# A nanobody against a bacterial cupin domain

An arginine near the end of the chain is the landmark of this site on a bacterial cupin type-2 domain-containing protein. It sits in a loop that also presents a glutamate and a pair of leucines, beside strands bearing a mix of charged, polar and hydrophobic side chains.

Target sequence: MATALLCAGAGCARDSVLERASLGTHAVAGGKAVTRVEVQRLTLPPGFKAGPHTHPGPVVCYVTEGRILFQVKGQPARYYTAGQTIFEPASTPIERFDNDSSSAPATFIATYLLGDQDTELLHRLQ

Starting nanobody, 121 residues: QVQLQESGGGLVQAGGSLRLSCTYSGQTNWIYAMGWFRQAPGKERETVATIRFYDGSTQYADAVKGRFTISRDNAKDTVYLEMNSLKPEDTAVYYCASFDFIRRPGKPSNWGQGTQVTVSS

Computed backbone of the complex, before any changes:
Amino acid sequence: MATALLCAGAGCARDSVLERASLGTHAVAGGKAVTRVEVQRLTLPPGFKAGPHTHPGPVVCYVTEGRILFQVKGQPARYYTAGQTIFEPASTPIERFDNDSSSAPATFIATYLLGDQDTELLHRLQ
Amino acid sequence: QVQLQESGGGLVQAGGSLRLSCTYSGQTNWIYAMGWFRQAPGKERETVATIRFYDGSTQYADAVKGRFTISRDNAKDTVYLEMNSLKPEDTAVYYCASFDFIRRPGKPSNWGQGTQVTVSS
């Protein structure tokens, strides 16, 4: 056995280097005049259902715990788990934003891109 | 719409007790906290007590600490304010309010109609 193969070279010792990974890129259709960014941590209890809604500006949600069932109206629903991002486009009907677990919370960091006139964070539909 | 209905107000002698109830209904899935506020004639509406839904944590105005208790019965969609050792200065219209995610944090989104509490000396 060759002890010299312990990968002492630079190619094997990559644990200390800078790493960068994209979590997504999302177009802001029609643009948004953003004058305020609001960041919140939300924890959805088991069984939480947001119901249909829209946002006045784009929202980027980074999931930190549990999973979220997310659906833009007219598109397939998809699960998002810790480390993934959800993009909620401005003025777009969101059909589902749910924690359908019977026992576990789901937590995410929501970043709201808002203009001066935006006094509400979302608008319920129905 | 969120609907809030208070009950339990009335006339009580100083040192007495009352329990206020607030039943919430409608589109309540975004409510993260509820609170009781009060307004005496000619004064600004002030926070009395709040309760967060997720962890049950509470906050109280200094003037009511140790005398008032806010609680929630999740099965009945009701928040209570237990008022003990009542004083004439507690006389006010008491309002139930909900805090939902539609508004910025810390601002009530919906109000009840109010219930009168009158404490006689």

Numbering runs sequentially along each chain, not by an antibody scheme. All structures and outcomes here are computed predictions, and real binding may differ.

At the outset, the binder's CDR1 meets target R124 through Q27, and the target's F48 to A50 stretch through N29 and W30. CDR2 touches target T43. CDR3 runs along target E120 to L122, forms a salt bridge from D100 to R124, and reaches the strand carrying R36, E38 and Q40. Each round is compared with the working design, the best one so far.

## Round 1: P105K

Binder P105, in CDR3, rests against target Q40. The predicted effect of putting lysine there is unfavorable for binding. The variant has no reliable placement on the target, so its contacts cannot be read. Proline restricts the backbone, and a flexible lysine may let this end of the loop lose its shape. P105 stays.

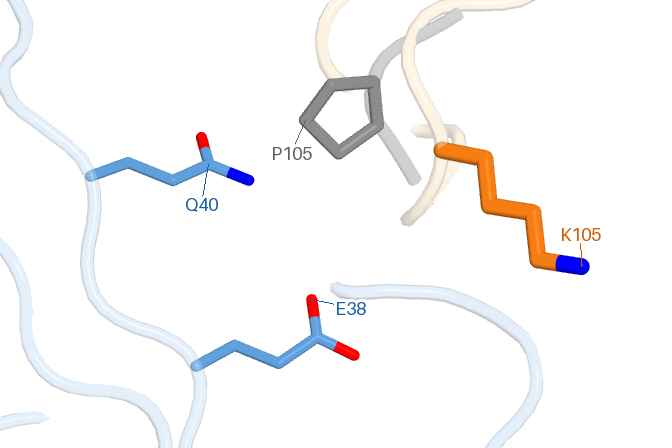
P105K near target E38 and Q40, with the old side chain gray, the new one orange and target residues blue. Dashes in these pictures mark polar contacts in a single prediction; the discussion ignores those that don't recur across predictions.

## Round 2: Y54D

Binder Y54, in CDR2, lays its ring on target T43. Applied to the working design, Y54D is predicted to disfavor binding. The complex becomes too uncertain to interpret. A carboxylate is costly to pull out of water, and this spot may offer too little in return. The tyrosine is retained.

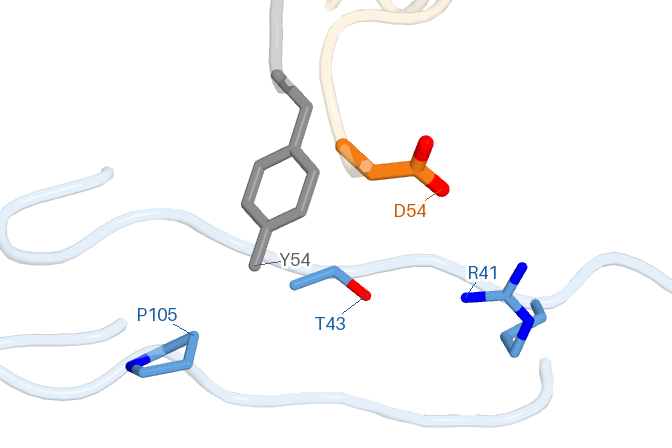
Y54D with the target's R41, T43 and P105.

## Round 3: Q27Y, R104W and P105H

Binder Q27 lies against target R124 and hydrogen-bonds to it through both backbone and side chain. R104 leans on target R36 despite their like charges, and P105 touches Q40. Carrying Q27Y, R104W and P105H, the binder is predicted to be weaker than the working design. No dependable binding mode emerges. The added rings may crowd the interface, but no single substitution can be blamed, and all are dropped.

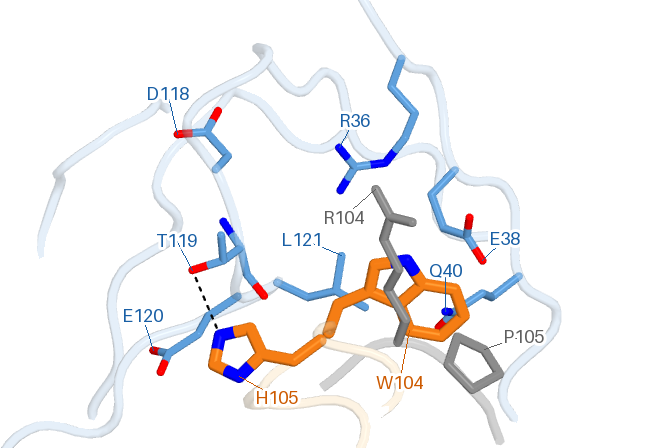
R104W and P105H among target R36, E38, Q40 and D118 to L121.

## Round 4: I102A

Binder I102, in CDR3, contacts target E120, L122 and R124, while its backbone hydrogen-bonds to that of L121. Introduce I102A and what you get is a predicted improvement in binding.

Alanine keeps the backbone bond and still touches L122. Binder W30 gains contact with target H53 and R124, while the salt bridge from D100 to R124 disappears. Trimming the branched side chain plausibly lets the binder settle more closely, which seems to outweigh the lost ion pair. I102A enters the working design.

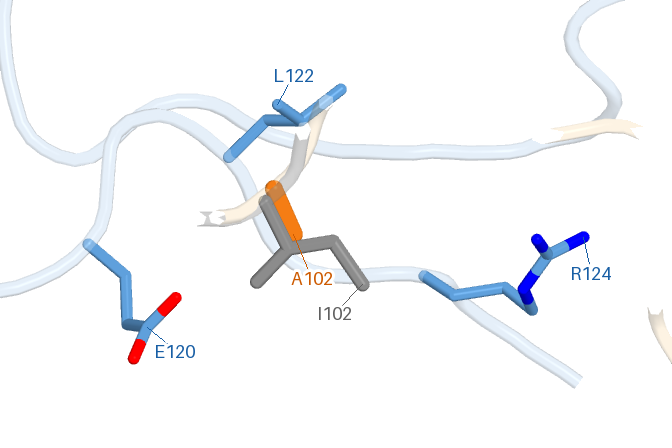
I102A beside target E120, L122 and R124.

## Round 5: A102P

Binder A102 now touches target L122 and pairs its backbone with L121. A102P makes predicted binding much weaker. The variant finds no convincing position on the target. Proline has no amide hydrogen to donate and allows few backbone angles, either of which could spoil the pairing with L121. Alanine remains.

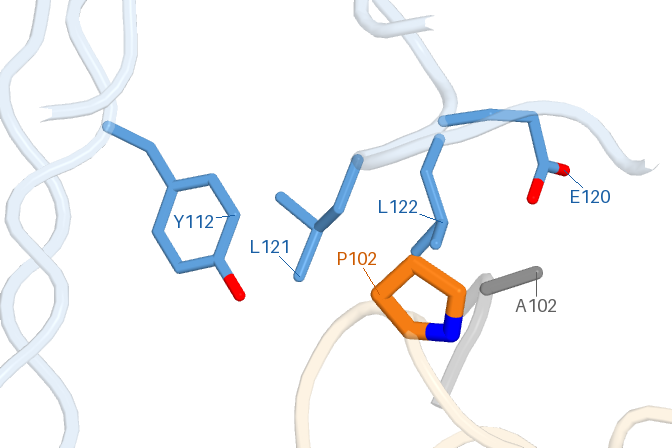
A102P, laid onto the earlier design's pose, with target Y112, E120, L121 and L122.

## Round 6: R103P

Next along CDR3, binder R103 lies against target E120 and forms a salt bridge with it. For R103P, the predicted effect on binding is strongly unfavorable. There is no trustworthy complex to inspect. The salt bridge is necessarily gone, but the likelier trouble is a proline ring distorting the backbone right beside the bond to L121. The substitution is discarded.

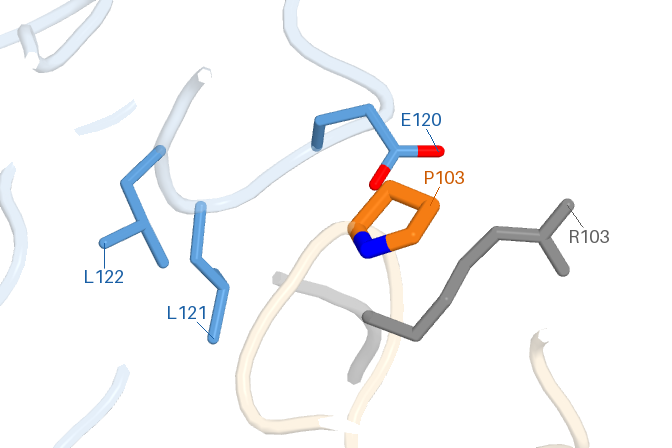
R103P, superposed on the earlier design's pose, with target E120, L121 and L122.

## Round 7: Y54F, F101I and R103S

In the working design, binder Y54 sits on target T43, F101 contacts L42, and R103 pairs with E120. Applied together, Y54F, F101I and R103S are predicted to favor binding by a large margin.

F54 holds the T43 contact without a hydroxyl, I101 packs against L122 instead of L42, and S103 only grazes L121. In CDR1, N29 gains a hydrogen bond to the target's A50 backbone and W30 reaches H123. A slimmer CDR3 may seat the whole binder better, though the credit cannot be divided among the substitutions. The salt bridge to E120 is evidently dispensable in this combination. All three are carried forward.

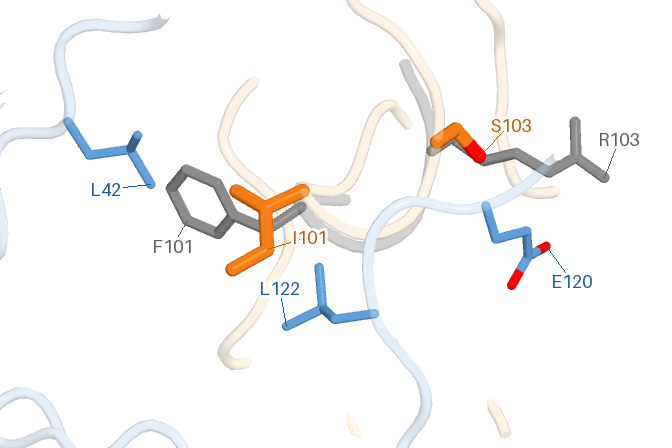
F101I and R103S with target L42, E120 and L122.

## Round 8: R104K

Binder R104 now has a mixed environment, pressed against like-charged target R36 but also salt-bridged to E38. Carrying R104K, the binder is expected to be about as strong as the working design. Lysine gives up both contacts and just brushes T119. Losing an attraction and a repulsion together may roughly cancel. Arginine stays.

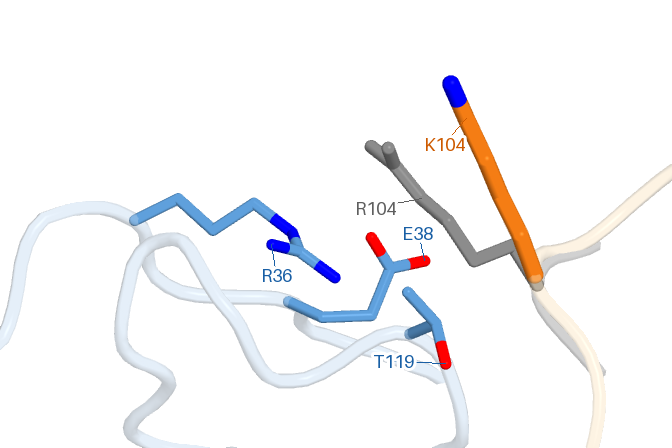
R104K with target R36, E38 and T119.

## Round 9: W30F

Binder W30, in CDR1, hydrogen-bonds to the target's A50 backbone and packs against H53, L122, H123 and R124. Introduce W30F and you get no real shift in predicted binding.

Phenylalanine keeps L122 and R124 and rests on F48 and A50, leaving the histidines. Its ring cannot donate a hydrogen bond, and N29 also loses its bond to A50, while I101 picks up L42. Aromatic packing seems to matter more here than the indole's hydrogen bond. With nothing gained, W30 is kept.

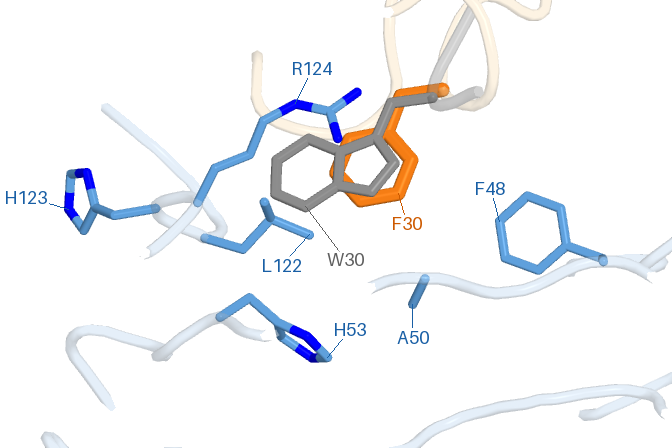
W30F among target F48, A50, H53, L122, H123 and R124.

## Round 10: A102G

Binder A102 offers its methyl group to target L122 and its backbone to L121. A102G makes binding much weaker in the prediction.

The backbone bond survives, but the L122 contact goes. The losses spread: I101 leaves L122, W30 leaves H123, and N29 drops its bond to A50. Glycine probably loosens a segment that positions its neighbors. Since alanine also outperforms isoleucine, the position appears to want a small side chain that still restrains the backbone. A102 is retained.

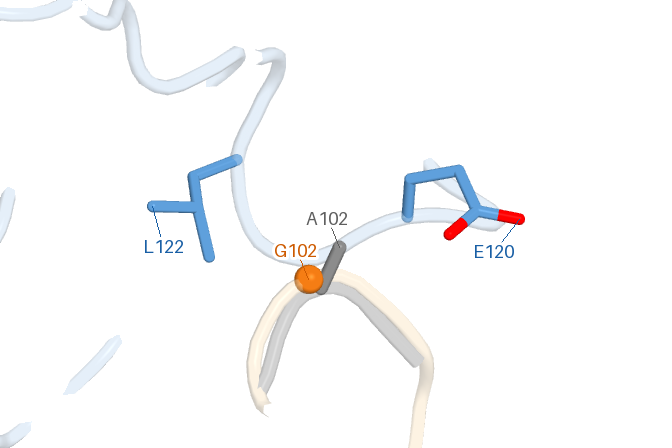
A102G beside target E120 and L122.

## Round 11: N29I, S103I and R104Q

Binder N29 hydrogen-bonds to target R124 and to the backbone of K49 and A50. S103 skims L121, and R104 touches R36 and pairs with E38. The predicted effect of N29I, S103I and R104Q together is very unfavorable for binding.

I29 now lies on F48, I103 lies on E120, and Q104 makes only glancing contact with R36 and L121. Elsewhere, Q27 bonds to the backbone of target Q126, D100 regains its salt bridge to R124, and I101 touches L42, yet these do not compensate. Losing the asparagine's hydrogen bonds is a plausible cause, although this round cannot isolate it. None of the substitutions is kept.

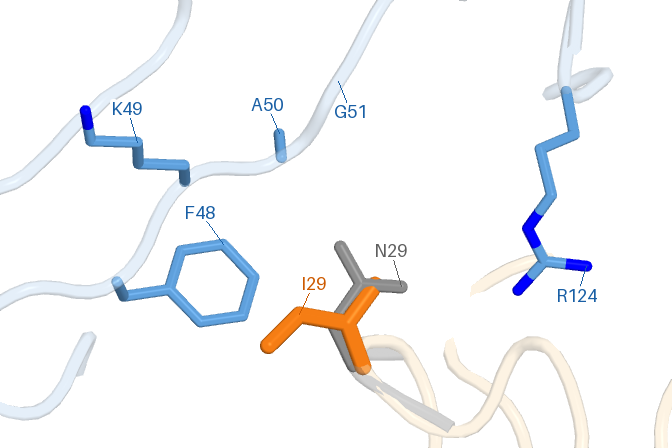
N29I with target F48, K49, A50, G51 and R124.

## Round 12: S103G

Binder S103 has only a marginal contact with target L121. Applied to the working design, S103G is predicted to be roughly neutral for binding. Glycine grazes L121 in the same way. The serine side chain apparently contributes little, which supports the idea that proline's trouble here lies in the backbone. Serine stays.

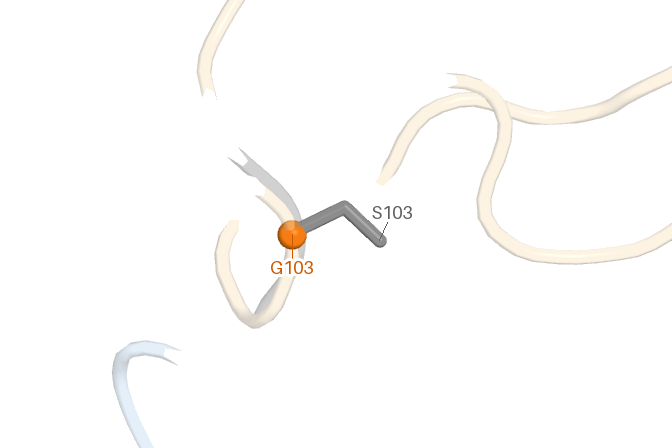
S103G, with no target residue close enough to be drawn.

## Round 13: R104S

Binder R104 still sits against target R36 while forming its salt bridge to E38. Carrying R104S, the binder is predicted to be stronger than the working design.

Serine hydrogen-bonds to E38 and no longer contacts R36. The likely advantage is that it keeps a polar link to the glutamate without bringing positive charge near the arginine, whereas lysine keeps the charge and loses the link. A102 slips off L122, so alanine's edge over glycine may owe more to backbone restraint than to packing. R104S joins the working design.

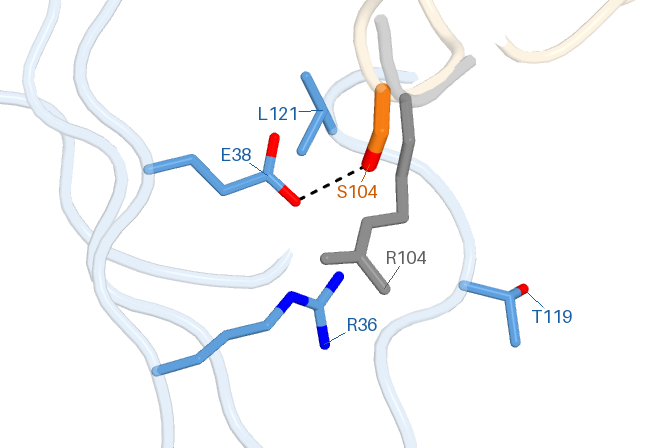
R104S with target R36, E38, T119 and L121.

## Round 14: S104Y

Binder S104 makes its hydrogen bond to target E38. Introduce S104Y and the result is a steep decline in predicted binding. The variant cannot be placed with any certainty. Tyrosine also has a hydroxyl, but carries it far out on a rigid ring that probably cannot adjust to this space as arginine or lysine can. S104 remains.

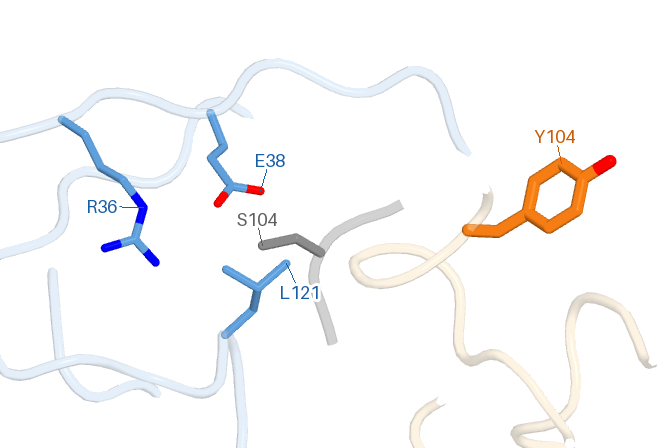
S104Y, overlaid on the earlier design's pose, with target R36, E38 and L121.

## Round 15: A102W

Binder A102 now engages the target through its backbone bond to L121 alone. A102W makes predicted binding far weaker. No well-defined complex results. An indole is probably too large for a backbone that must approach the target this closely, in keeping with the gain from trimming isoleucine. Alanine is kept.

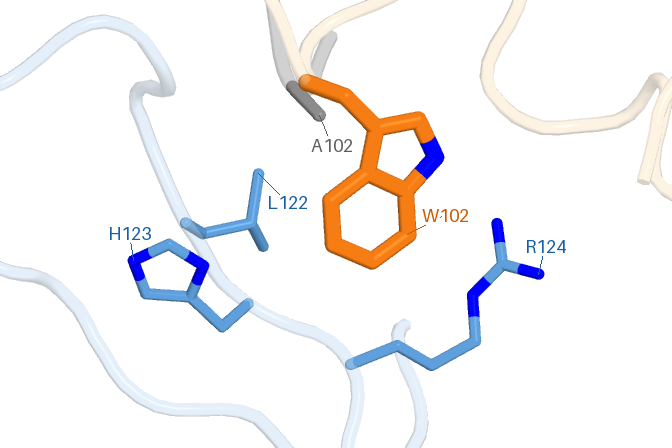
A102W with target L122, H123 and R124.

## Round 16: F54V

Binder F54 rests on target T43. The predicted effect of F54V on binding is about neutral. Valine makes no consistent contact with the target, so the ring's packing seems to be worth little. The earlier penalty for aspartate therefore more likely reflects its charge or polarity than the missing ring. F54 stays.

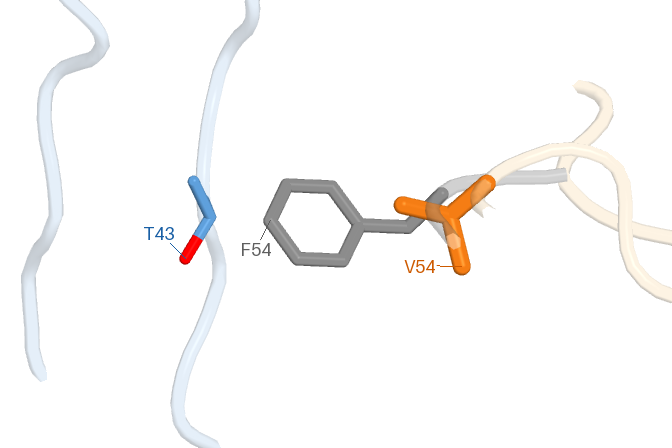
F54V beside target T43.

## The resulting design

The best design overall is the one from round 13, carrying Y54F, F101I, I102A, R103S and R104S. It is predicted to bind far better than the starting nanobody, with a confidently modelled interface.

Final sequence: QVQLQESGGGLVQAGGSLRLSCTYSGQTNWIYAMGWFRQAPGKERETVATIRFFDGSTQYADAVKGRFTISRDNAKDTVYLEMNSLKPEDTAVYYCASFDIASSPGKPSNWGQGTQVTVSS

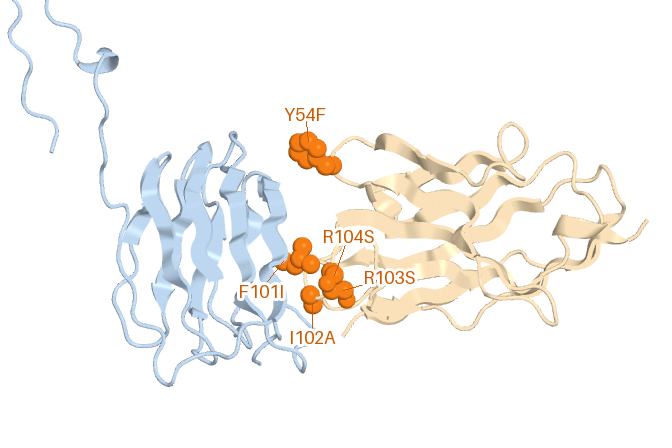
The whole final complex, with the target pale blue, the binder pale orange and side chains that differ from the start as orange spheres.

## What this target wants from a binder

The predictions favor an interface built around the target's L121 to R124 loop. In the binder's CDR1, an aromatic at 30, either tryptophan or phenylalanine, covers target L122 and R124. Binder Q27 and N29 supply hydrogen bonds to R124, with N29 also reaching the K49 and A50 backbone, though neither position is tested alone.

In CDR3, the favored arrangement is compact: hydrophobic I101 against target L122, alanine at 102 pairing its backbone with L121, a small polar serine at 104 for E38, and proline at 105 against Q40. Binder position 103 accepts serine or glycine, and position 54 in CDR2 accepts phenylalanine or valine.

The predictions argue against proline at binder 102 or 103, glycine or bulk at 102, a large ring at 104, aspartate at 54 and lysine at 105. Salt bridges are not worth preserving for their own sake, since the design improves while giving up those to target R124, E120 and E38. Close backbone fit and well-placed neutral side chains appear to count for more.